# Designing an antibody Fv against a carrier domain-containing protein

The target, a carrier domain-containing protein from Hymenobacteraceae: MHSYTNRLRYDVACLISDLKHIETFQLLRKPQLEQHGLELLDVVDIILEVEKKYGVEITDDLPVFTIHDFAHIIEVQSLRQAS

The starting Fv, numbered sequentially along each chain: VH: QVQLPESGPRLVKPSETLSLTCSVSGESISNSDHLWTWIRQHPGKGLEWIGNINSSGNTNYSPSLKTRLTISIDTSKNQFYLRLNSATAADTAVYYCARGAPFEQAEFEQYIAIDVWGQGTTVTVSS VL: DIVMTQSPLSLPVTPGEPASISCRSSQSLLDSYEYTLLDWYLQKPGQSPQLLIYLALMRASGVPDRFSGSGSGTYFTLKISRVEAEDVGVYYCMQGLQYPPTFGQGTKVEIK

However plausible they seem, all structures and binding effects here are computed, not measured.

## Contacts around target R29 and F25

Q: What does heavy-chain D33G with light-chain Y54H do?

A: Predicted affinity falls sharply, and no reliable pose emerges. Originally, D33 forms salt bridges with target R29 and K30, while framework Y54 rests on target F25 and L28 and hydrogen-bonds to the F25 backbone. Either loss could matter.

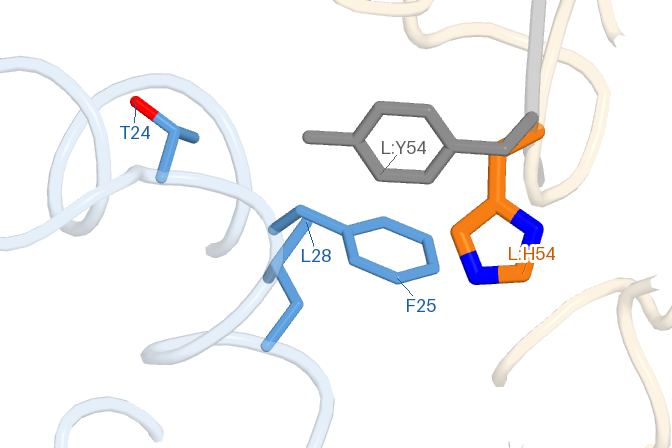
Light-chain Y54H near target T24, F25 and L28, with the old side chain gray, the new orange and target residues blue. Each close-up shows one of several predicted models, with close polar atoms joined by dashes; the text counts only contacts that most of the models share.

Q: How does heavy-chain H34Q/P102Y with light-chain E34L fare?

A: It badly underperforms the starting design in silico. H34 and P102 originally hydrogen-bond to target R29, and E34 to target N6, the last two through backbone bonds. The mutant's placement is too uncertain to single out a cause.

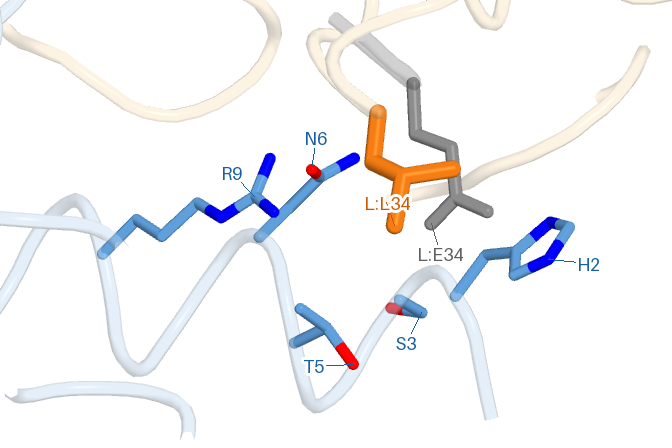
Light-chain E34L near target S3, N6 and R9.

Q: What about heavy-chain P102N alone?

A: This mutant is expected to be a much weaker binder. The backbone bond to target R29 gives way to an uncertain pose. Proline restricts backbone rotation, so it may hold CDR-H3 in shape.

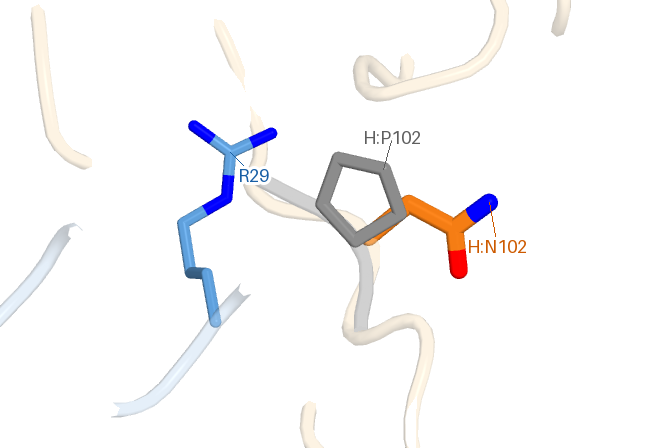
Heavy-chain P102N beside target R29.

Q: What follows from heavy-chain H34E with light-chain Y35F/L55Y?

A: Predicted affinity drops steeply. The original residues hydrogen-bond to target R29 (H34) and H68 (Y35) and lie against target Y10 and L28 (L55). Glutamate might seem to suit arginine, but no dependable complex appears in which to check.

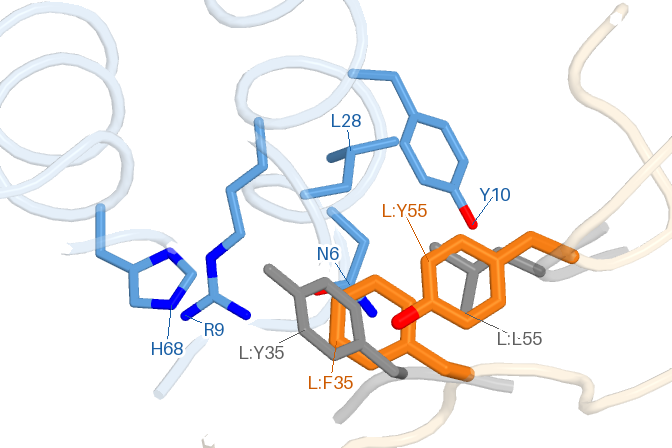
Light-chain Y35F/L55Y near target Y10, L28 and H68.

Q: And heavy-chain A113L with light-chain E34I/Y54T?

A: The mutant underperforms by a wide margin in silico. A113 and Y54 originally both touch target F25, and E34 bonds to target N6. Resizing two neighbors of F25 may spoil the fit, though the model cannot place the mutant reliably.

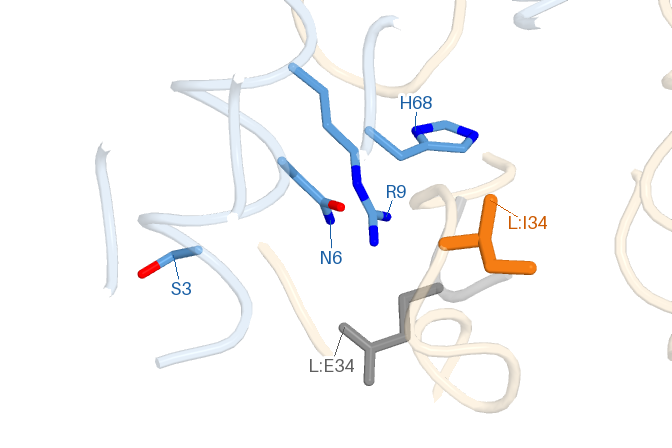
Light-chain E34I near target S3, N6 and R9.

Q: How does heavy-chain D115W with light-chain Y54V compare?

A: It is expected to be a weaker binder. W115 touches target F25 as aspartate did, and light-chain Y35 gains packing on target H68. However, V54 loses tyrosine's contacts with target F25 and L28, probably because it is too short.

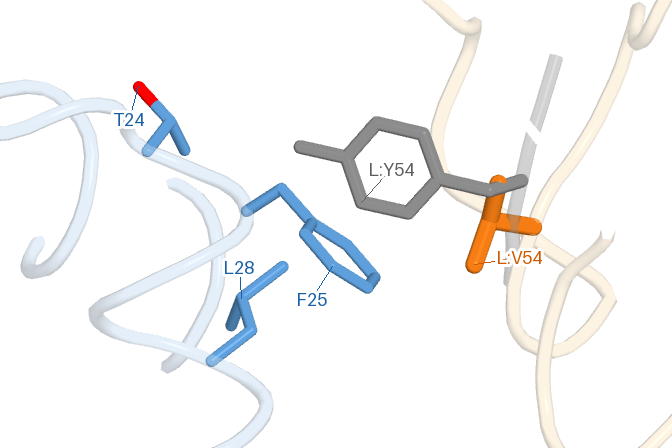
Light-chain Y54V near target F25 and L28.

Q: What happens with heavy-chain P102T?

A: Predicted affinity falls a long way. Threonine only grazes target R29, losing the backbone bond, and neighboring heavy-chain A101 also leaves R29. This fits the idea that proline positions the loop.

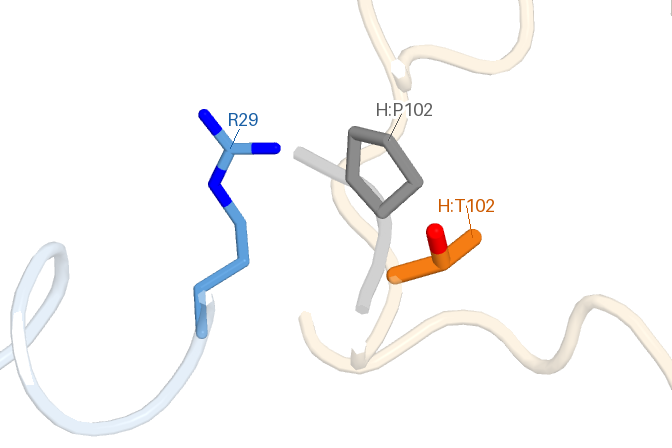
Heavy-chain P102T beside target R29.

Q: What does heavy-chain P102N/E104D do?

A: It underperforms in silico, though less than P102N alone. Both positions keep their backbone bonds to target R29, while D104 retains the hydrogen bond to target Q35 and adds contact with K30. Aspartate seems to compensate partly, but these contacts do not explain the remaining deficit.

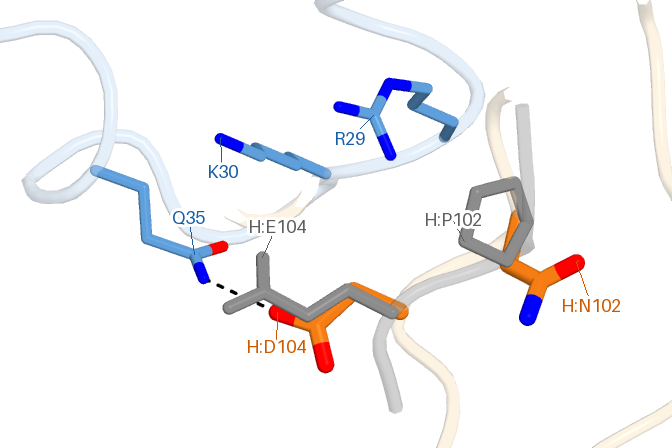
Heavy-chain P102N/E104D near target R29, K30 and Q35.

## The light-chain loops and the helix bearing target Y10

Q: What is the effect of light-chain L57E?

A: Predicted affinity rises, and this mutant replaces the starting design as the current lead. In CDR-L2, glutamate keeps leucine's contact with target Y10 and adds a salt bridge to target R7. That charge pairing likely explains the gain.

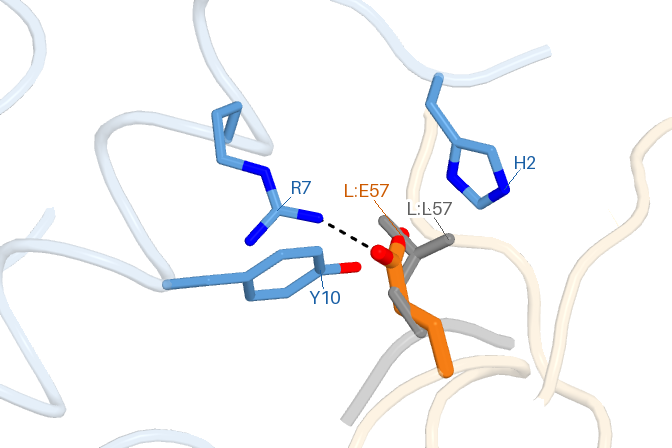
Light-chain L57E near target R7 and Y10.

Q: What comes of adding light-chain Y33E/M58Q?

A: The mutant is expected to be a weaker binder than the current lead. E33 loses the backbone bond to target R9 and scarcely reaches target H68. Q58 keeps target Y10 but loses L28, and light-chain Y35, L55 and E57 also shed packing on this pair. Polar glutamine may suit the hydrophobic patch less than methionine.

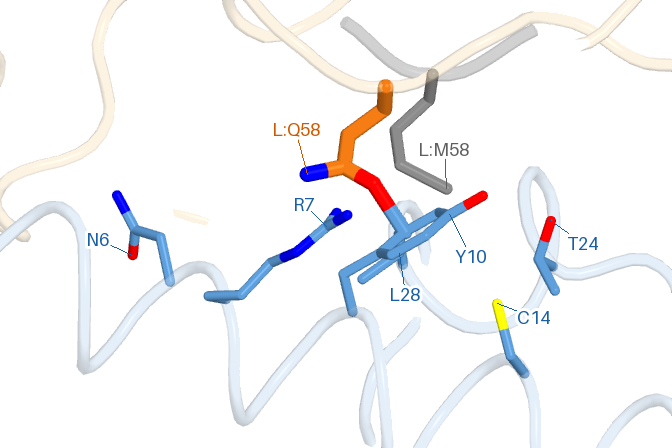
Light-chain M58Q near target Y10 and L28.

Q: And light-chain E34G/A60F?

A: It outperforms the current lead in silico, so both mutations carry forward. G34 preserves the backbone bond to target N6, which needs no side chain. F60 reaches target F25, where alanine made no lasting contact. Aromatic packing is a plausible benefit, but neither mutation is tested alone.

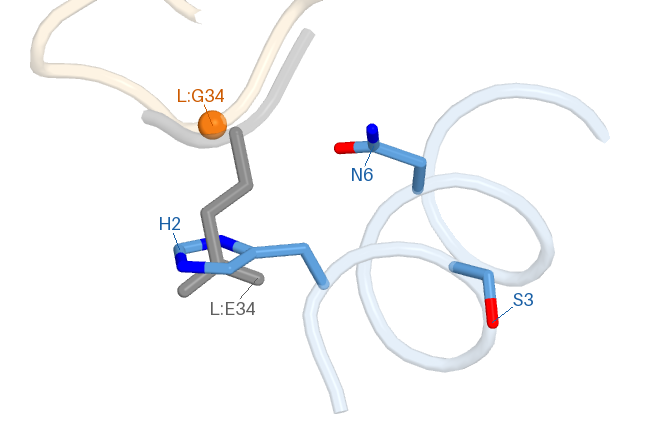
Light-chain E34G near target H2, S3 and N6.

## Aromatic and charged contacts in both chains

Q: How does heavy-chain H34W/F103K with light-chain M58E do?

A: Predicted affinity plunges. W34 touches target R29 without histidine's hydrogen bond, and K103 gives up most of phenylalanine's packing there, perhaps through charge repulsion. E58 still meets target Y10 and L28. Light-chain Y35 trades packing on target N6, R9 and Y10 for a bond to the L28 backbone.

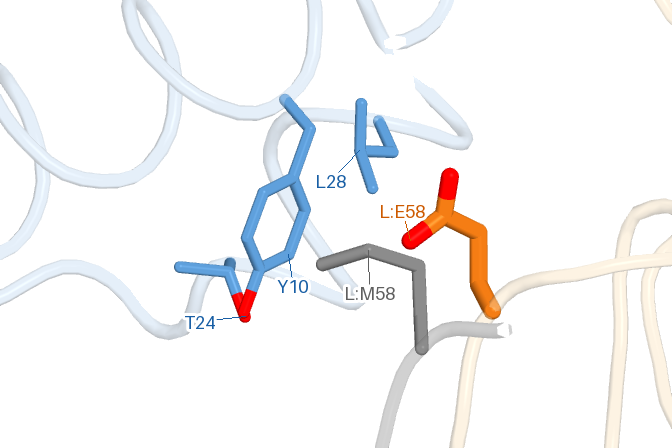
Light-chain M58E near target Y10, T24 and L28.

Q: What does light-chain Y35F do by itself?

A: It is expected to be a far weaker binder. The ring still touches target N6 and Y10, but loses its packing on target R9 and the hydrogen bond to H68. Light-chain L55 also leaves target L28. Only a hydroxyl is removed, so that group probably anchors this part of CDR-L1.

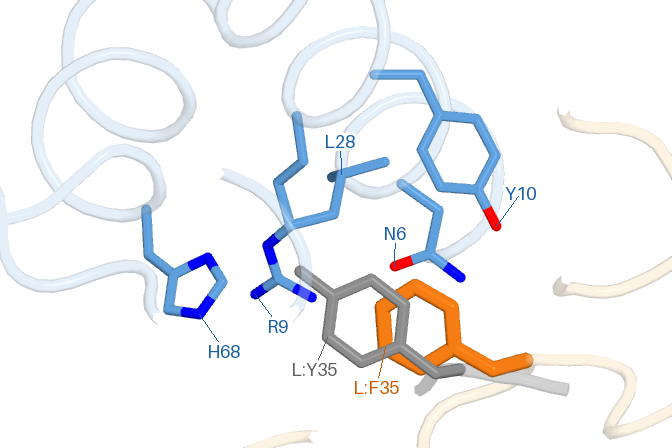
Light-chain Y35F near target N6, R9, Y10 and H68.

Q: What about heavy-chain P102I with light-chain G34I/Y54W?

A: The mutant underperforms heavily in silico. Each position loses a hydrogen bond: I102 to target R29, I34 to N6 and W54 to F25. I34 instead touches target H2, and W54 covers T24, F25 and L28. Packing shifts elsewhere too, but the new contacts apparently cannot offset the losses.

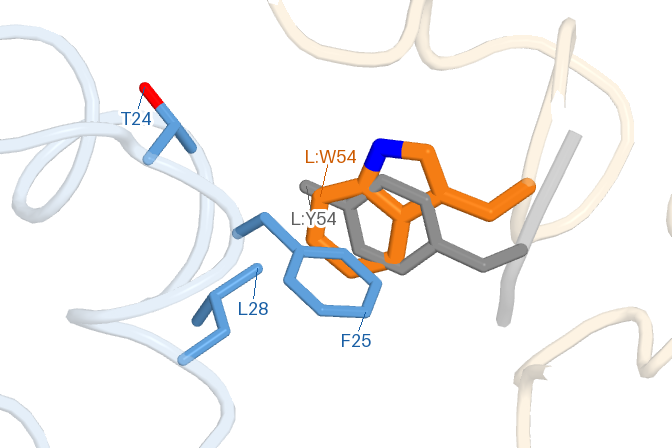
Light-chain Y54W near target T24, F25 and L28.

Q: What results from heavy-chain D115F with light-chain Y54D?

A: Predicted affinity is far lower, with no trustworthy pose. Both original residues touch target F25. A charged aspartate seems a poor substitute for tyrosine against target F25 and L28, although F115 may share the responsibility.

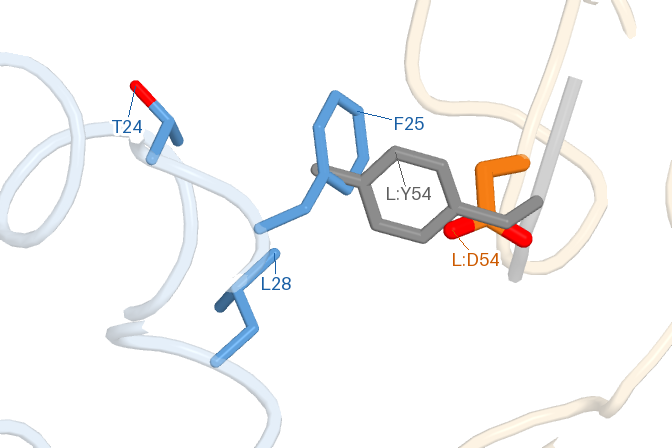
Light-chain Y54D near target F25 and L28.

Q: How does light-chain Y33H fare?

A: Predicted affinity is essentially unchanged, and the current lead stays. Histidine gives up the backbone bond to target R9 and packing on H68, merely brushing target H2 and N6. Light-chain L55 leaves target L28, but light-chain Y35 gains a hydrogen bond to R9, which may compensate.

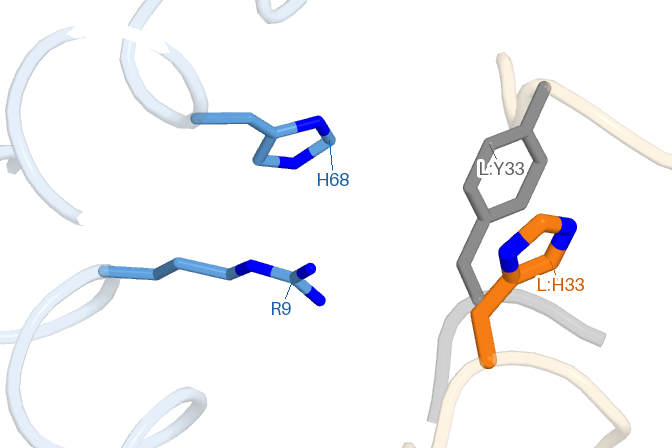
Light-chain Y33H near target R9 and H68.

Q: And heavy-chain D33V?

A: This mutant is expected to be a much weaker binder. Valine hardly reaches target R29, and the salt bridges to R29 and K30 disappear. The negative charge in CDR-H1 appears central to holding this basic pair.

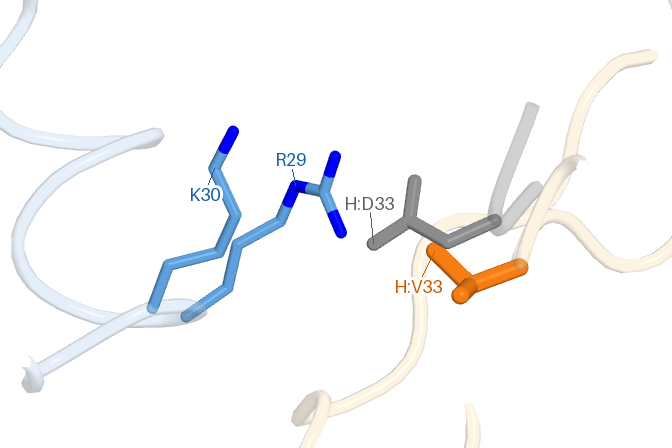
Heavy-chain D33V near target R29 and K30.

Q: What does heavy-chain A113S with light-chain Y33D/T36N do?

A: It outperforms the current lead in silico and takes its place. S113 still touches target F25. Light-chain D33 keeps the backbone bond to target R9 but leaves H68, and position 36 makes no lasting contact before or after. Light-chain M58 gains target N6, while some packing on Y10 and L28 is lost. These contacts do not clearly explain the improvement.

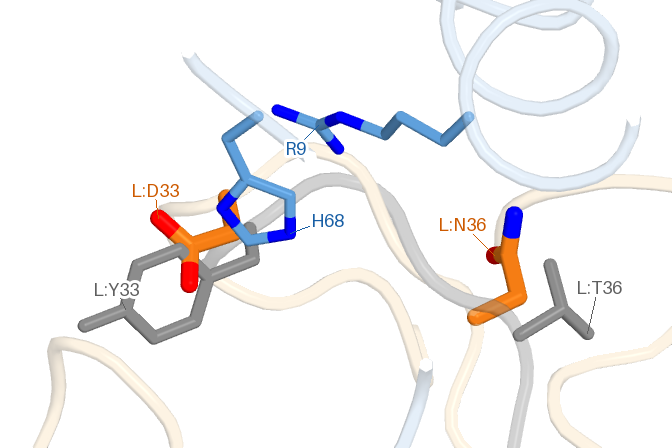
Light-chain Y33D/T36N near target R9 and H68.

## The whole interface

The best design combines heavy-chain A113S with light-chain Y33D/E34G/T36N/L57E/A60F. It is expected to be a much stronger binder than the start, and its interface is modelled with confidence.

Its sequence: VH: QVQLPESGPRLVKPSETLSLTCSVSGESISNSDHLWTWIRQHPGKGLEWIGNINSSGNTNYSPSLKTRLTISIDTSKNQFYLRLNSATAADTAVYYCARGAPFEQAEFEQYISIDVWGQGTTVTVSS VL: DIVMTQSPLSLPVTPGEPASISCRSSQSLLDSDGYNLLDWYLQKPGQSPQLLIYLAEMRFSGVPDRFSGSGSGTYFTLKISRVEAEDVGVYYCMQGLQYPPTFGQGTKVEIK

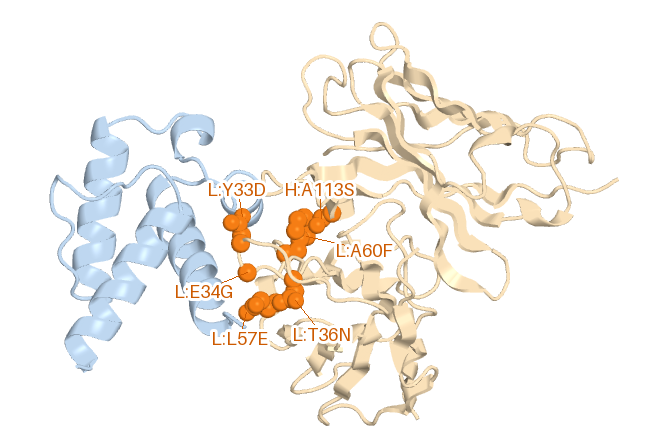
The final complex, with the target pale blue, the binder pale orange and mutated side chains as orange spheres.

In the heavy chain, the predictions favor acidic D33 against target R29 and K30, rigid P102 and aromatic F103 beside R29, and E104 bonding to the R29 backbone and to Q35.

In the light chain, they favor the hydroxyl-bearing Y35 at target H68, aromatic Y54 and F60 on target F25, and hydrophobic M58 on target Y10 and L28. Light-chain positions 33 and 34 bond to target R9 and N6 through backbone atoms and accept small residues. Glutamate at light-chain 57 is favored, although its salt bridge to target R7 is not among the final model's contacts.

The predictions argue against neutralizing heavy-chain D33, replacing heavy-chain P102 or removing the light-chain Y35 hydroxyl. Replacing light-chain Y54 or heavy-chain H34 also looks risky, though those mutations appear only in combinations.